Binding the DUF2961 domain-containing protein from Chloroflexota

The surface that the binder covers on this DUF2961 domain-containing protein from Chloroflexota is made of strands, short helical segments and a glycine-rich loop. It presents a mixture of aromatic, aliphatic and charged side chains.

Target sequence: MSPARKDYTPSVRPRARREQGQRRLTPNYPDPSEVKHLWVSEGYQNTAPHALVTPSTGRRLRVIRVRVHQLAADGHHFCEVYFGGSVNIGARPGKAVDYLRIPNLGTGETRTWGRGAGPLGEKNEPLSYRFTAAPSTSHKFIIEYTEER

Starting minibinder, 75 residues: MSEKEKIFKNFFDFEKRRMEHDKKQLKGESPEERKELIKEKYKSAKKNWKKKKKRYGFSDEQLEILLEYFRKFFQ

All structures and outcomes here are computed predictions, and none has been checked by experiment. Each variant makes one or more substitutions in the working design, meaning the best binder so far. At first this is the starting minibinder, which cannot be placed on the target with confidence.

1. Problem: Does the His21→Lys variant bind more tightly or more loosely than the working design? Solution: More loosely, according to the prediction, so His21 stays. The substitution puts a flexible, positively charged chain in place of a ring in the binder's first helix. Neither design has a reliable placement on the target, so contacts cannot explain the decline.

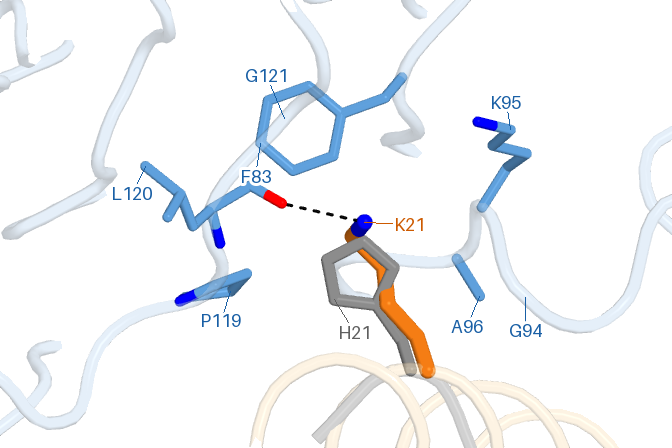
His21→Lys is shown with target Gly94, Lys95 and Leu120, with the old side chain gray, the new one orange and target residues blue. The close-ups each come from a single predicted structure, whose polar contacts are dashed; a bond that most other predictions lack is treated as absent in the text.

2. Problem: Will Glu40→Lys let the binder engage the target more strongly? Solution: No, predicted binding is about as strong, and Glu40 is kept. This reverses a charge in the second helix, but the binding arrangement remains uncertain with either sign.

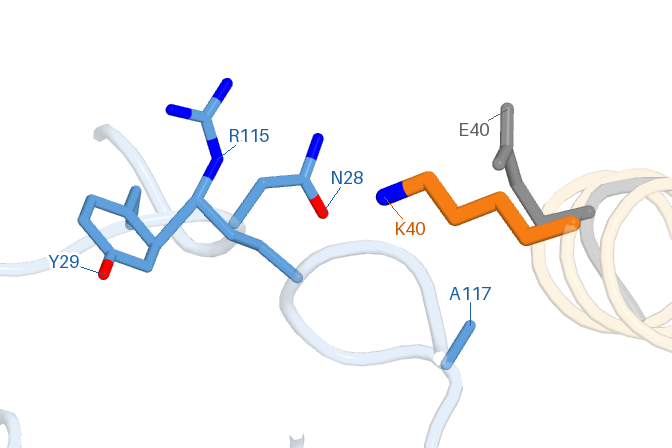
Glu40→Lys is shown with target Asn28, Tyr29, Arg115 and Ala117.

3. Problem: How does the Glu32→Gly variant bind compared with the working design? Solution: It is predicted to bind much the same and is not adopted. Glycine removes an acidic side chain from the second helix and generally loosens a backbone, but neither version offers trustworthy contacts to compare.

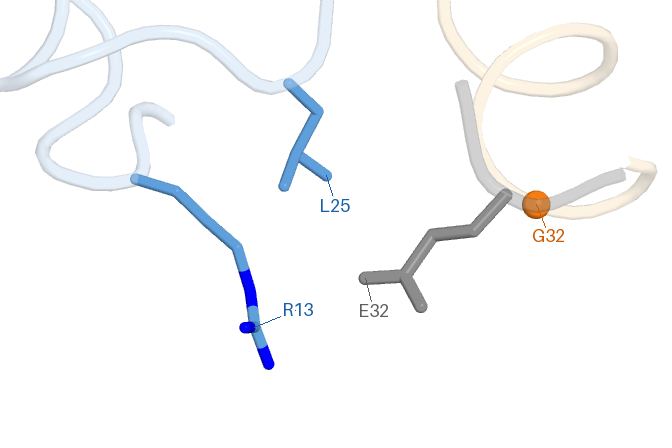
Glu32→Gly is shown with target Arg13 and Leu25.

4. Problem: Which bin fits Phe14→Tyr/Tyr56→Lys: stronger binder, weaker binder or no change? Solution: Weaker binder, as modelled, so both substitutions are dropped. The first helix gains a hydroxyl, while the second trades an aromatic ring for a charge. With no dependable pose before or after, and both changes made together, neither can be singled out.

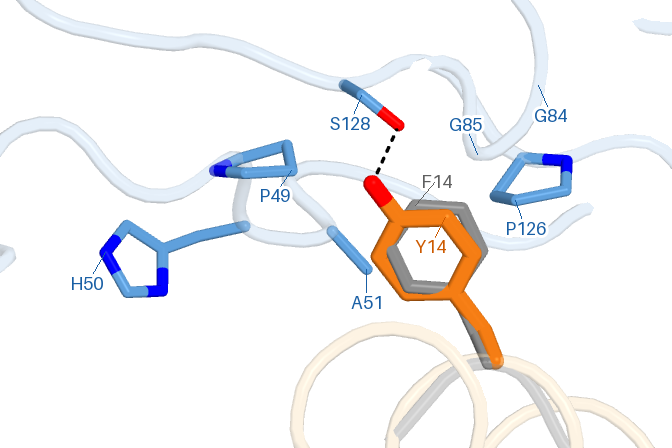
Phe14→Tyr is shown with target Pro49, His50 and Pro126, with the old binder laid onto the new pose.

5. Problem: True or false: Asn10→Asp/Glu20→Asp costs the binder some binding? Solution: False; predicted binding is roughly retained, and the working design stands. The first helix gains a negative charge and has an acidic side chain shortened, yet where the binder sits is still unresolved.

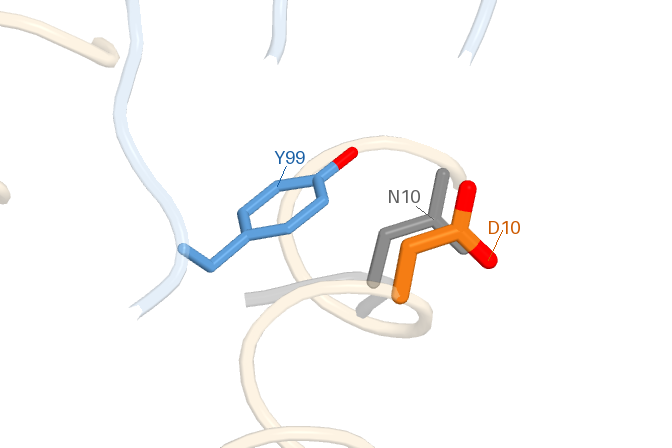
Asn10→Asp is shown with target Tyr99.

6. Problem: Does Ile7→Thr give a tighter or a looser hold on the target? Solution: Neither; the variant is expected to bind about as well, and Ile7 remains. A smaller, more polar side chain at this point in the first helix leaves the binder without a well-defined position on the target.

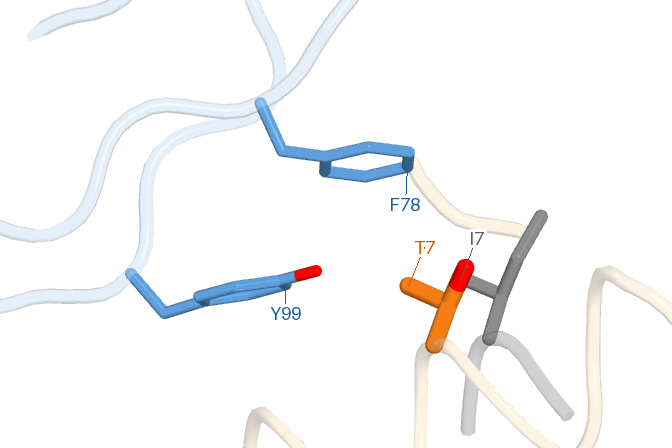
Ile7→Thr is shown with target Phe78 and Tyr99.

7. Problem: Will Tyr56→Phe let the binder engage the target more strongly? Solution: Yes, far more strongly in the prediction, and this becomes the working design. The tyrosine version has no reliable placement, whereas Phe56, in the second helix, rests against target Phe78, Tyr99 and Arg101. Only a hydroxyl has been removed. A reasonable inference is that this largely aromatic patch prefers a nonpolar ring, since burying a polar group without a partner is costly.

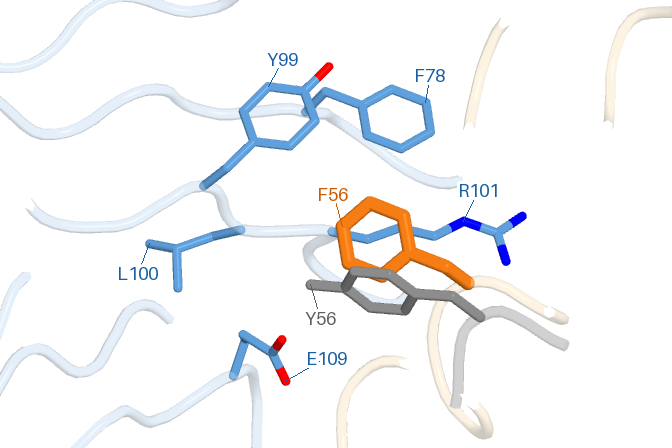
Tyr56→Phe is shown with target Phe78, Tyr99 and Arg101.

8. Problem: How does the Lys52→Arg variant compare with the working design? Solution: Its computed binding is about the same, so Lys52 stays. Either residue reaches from the second helix to form salt bridges with target Asp98 and Glu109 and a hydrogen bond to the Tyr99 backbone. Arginine adds a bond to the backbone of target Thr110, and some packing changes elsewhere, without evident benefit. The shared positive charge seems to be what suits this acidic spot.

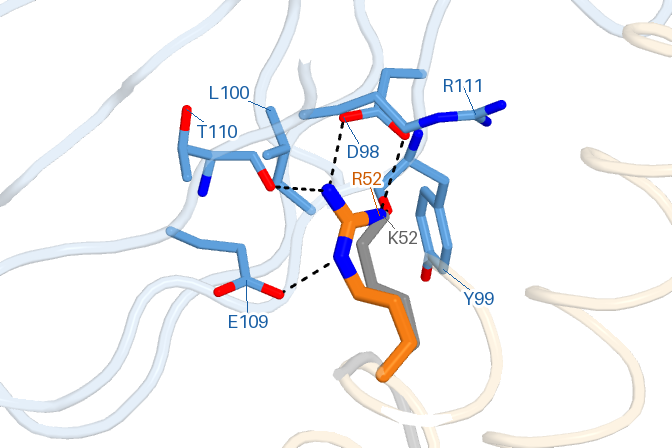
Lys52→Arg is shown with target Asp98, Tyr99, Glu109 and Thr110.

9. Problem: Does Phe14→Met belong under stronger binder, weaker binder or no change? Solution: Stronger binder, by prediction, and Met14 is carried forward. In the first helix, phenylalanine touches target Glu80 and the stretch from Ala96 to Tyr99; methionine lies against Ile89, Ala96 and Tyr99. The binder shifts, giving up some packing by its Ile7, Phe11 and Arg18, while its Leu37 and Lys41 meet target Gly116 and Ala117. A flexible nonpolar chain may let the second helix settle onto that loop, even though binder Lys41 now approaches the similarly charged target Arg62.

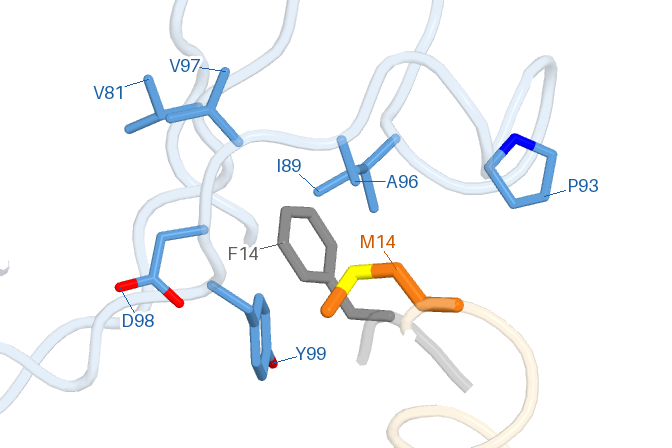
Phe14→Met is shown with target Ile89, Ala96 and Tyr99.

10. Problem: True or false: Arg17→His sacrifices some binding? Solution: True, and the predicted loss is large, so Arg17 is kept. Both residues contact target Pro93 from the first helix, and the histidine's backbone adds a hydrogen bond to that of target Gly94. However, the binder moves: its Ile7, Asn10 and Phe11 gain packing against target Phe78 or Tyr99, while its Leu37 leaves target Gly116 and its Lys41 loses a hydrogen bond to the target's Ala117 backbone. Losing these loop contacts plausibly outweighs the gains.

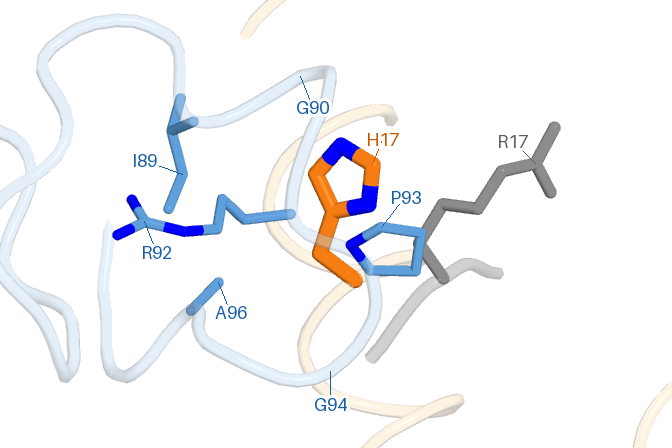
Arg17→His is shown with target Pro93 and Gly94.

11. Problem: Does the Lys52→Tyr variant bind more tightly or more loosely than the working design? Solution: Far more loosely, as modelled, and it is set aside. Lysine forms a salt bridge with target Asp98, whereas the tyrosine variant can no longer be placed reliably. Since arginine is tolerated here earlier, the likely cause is the missing positive charge, although the ring's bulk may contribute.

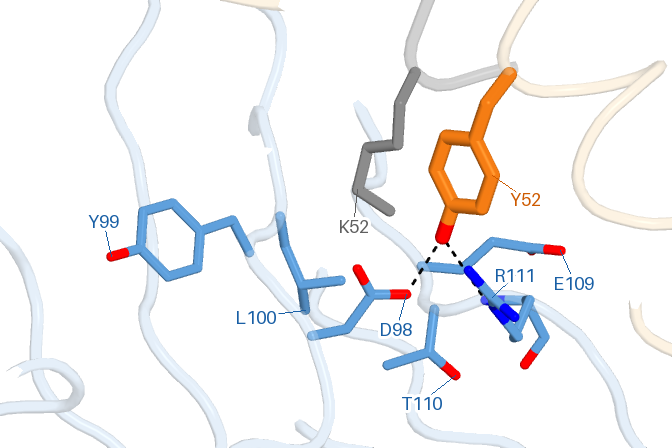
Lys52→Tyr is shown with target Asp98, Tyr99 and Glu109.

12. Problem: Will Asn10→Phe/Lys47→Arg strengthen the binder's hold? Solution: Yes, binding is predicted to be stronger, and both substitutions enter the working design. Neither old residue has a lasting contact with the target. Phe10, in the first helix, now lies against target Ile89 and Tyr99, while Arg47, in the second, hydrogen-bonds to the backbone of target Thr112. Binder Asn48 also bonds to that backbone, and binder Glu15 gains a salt bridge with target Arg111. Both nonpolar burial and polar pairing could help, but the substitutions' contributions cannot be separated.

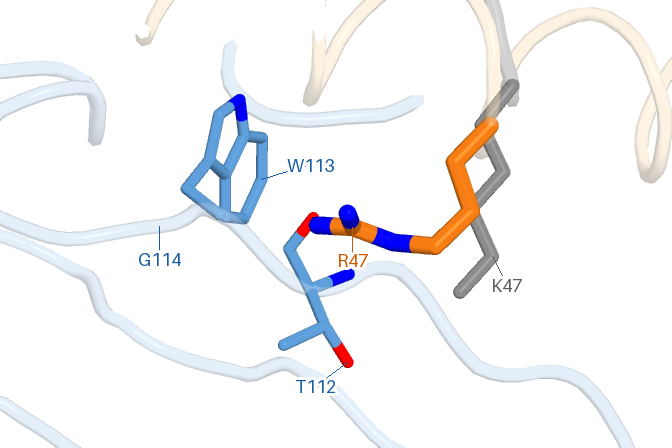
Lys47→Arg is shown with target Thr112, Trp113 and Gly114.

13. Problem: How does the Lys41→Gly variant bind compared with the working design? Solution: It is expected to bind far more weakly, so Lys41 stays. From the second helix, lysine leans on target Ala117 and hydrogen-bonds to its backbone, despite the nearby positive charge of target Arg62. With glycine, the pose becomes uncertain. Removing the side chain probably releases the loop and may also destabilize the helix.

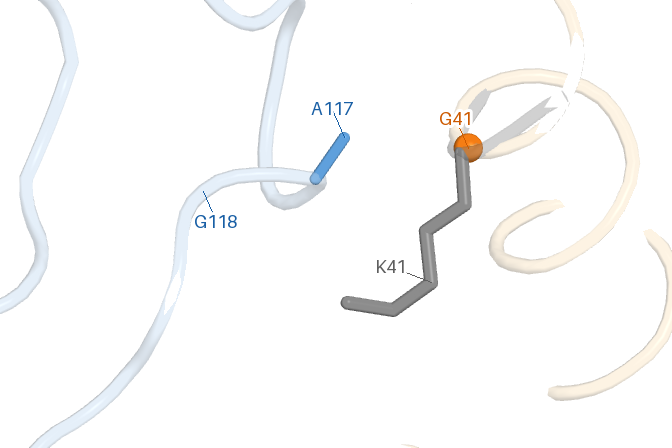
Lys41→Gly is shown with target Ala117 and Gly118, with the variant laid onto the earlier design's pose.

14. Problem: Which bin fits Lys41→Val: stronger binder, weaker binder or no change? Solution: A much weaker binder in the prediction, and the working design is unchanged. Valine offers some nonpolar surface, but lacks the reach and hydrogen-bonding group that lysine brings to target Ala117, and again no dependable pose emerges. Together, glycine and valine suggest that lysine's loop contacts are worth more than relief from any repulsion by target Arg62, though both also favor helices less than lysine does.

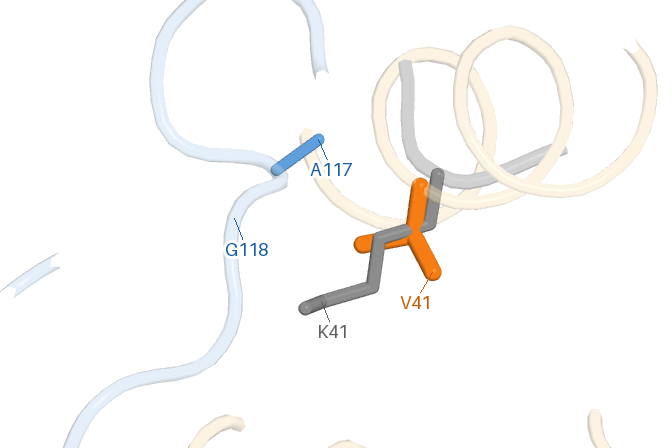
Lys41→Val is shown with target Ala117 and Gly118, with the variant laid onto the earlier design's pose.

15. Problem: True or false: Gln25→Glu costs the binder some of its hold? Solution: True; computed binding falls sharply, and Gln25 is retained. This first-helix glutamine touches target Leu120 and hydrogen-bonds to its backbone, while the glutamate variant has no trustworthy placement. Glutamate is similar in shape but is charged and cannot donate a hydrogen bond, which suggests that the neutral amide matters here.

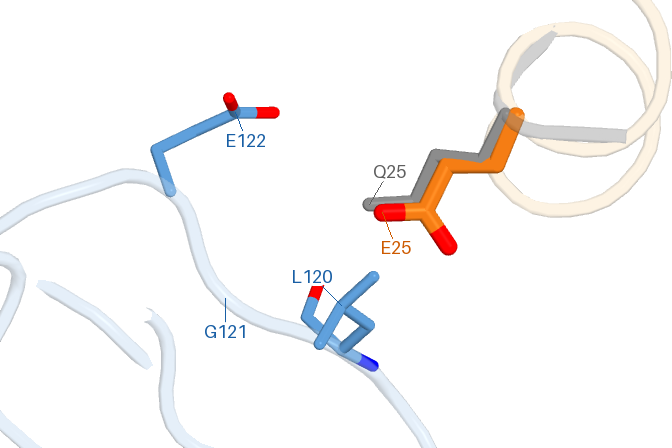
Gln25→Glu is shown with target Leu120, Gly121 and Glu122, with the variant laid onto the earlier design's pose.

16. Problem: Does the Ser44→Phe variant hold the target more tightly or more loosely? Solution: Far more loosely, by prediction, so Ser44 remains. In the second helix, serine sits against target Trp113 and hydrogen-bonds to the Gly114 backbone. Phenylalanine touches target Thr112, Trp113 and Gly114 but forfeits that bond. Binder Arg18 and Arg47 also lose their bonds to the target backbone at Val97 and Thr112, although binder Met14 gains contact with target Asp98. The bulky ring probably disturbs a close polar fit that added packing cannot replace.

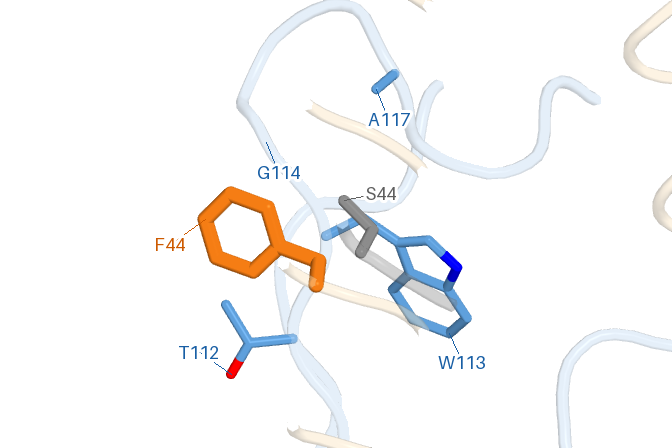
Ser44→Phe is shown with target Thr112, Trp113 and Gly114.

The best design overall is variant 12, which carries Asn10→Phe/Phe14→Met/Lys47→Arg/Tyr56→Phe relative to the start. It is predicted to bind far better than the starting minibinder, and its interface is modelled with confidence.

Final sequence: MSEKEKIFKFFFDMEKRRMEHDKKQLKGESPEERKELIKEKYKSAKRNWKKKKKRFGFSDEQLEILLEYFRKFFQ

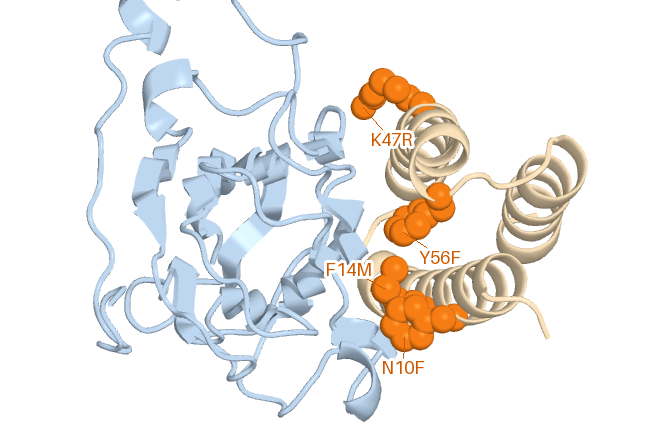
The whole final complex is shown with the target pale blue, the binder pale orange and the side chains that differ from the start as orange spheres.

The predictions favor a binder that places nonpolar side chains around target Tyr99. The clearest preference is for phenylalanine over tyrosine at binder position 56, facing target Phe78, Tyr99 and Arg101. Flexible methionine is preferred to phenylalanine at binder position 14. Phenylalanine at 10 and arginine at 47 are favored as a pair, the former covering target Ile89 and Tyr99 and the latter reaching the Thr112 backbone.

Around this patch, the predictions favor well-matched polar groups: a positive charge at binder position 52 for target Asp98 and Glu109, a small hydrogen-bonding residue at 44 for target Gly114, a long lysine at 41 for target Ala117, and a neutral amide at 25 for target Leu120. Arginine at binder position 17 appears to support the pose that reaches the glycine-rich loop. The substitutions to avoid in the binder are a neutral ring at 52, bulk at 44, short side chains at 41, an acid at 25 and histidine at 17. Extra packing appears to be a poor trade on this target when it costs hydrogen bonds to the loop's backbone.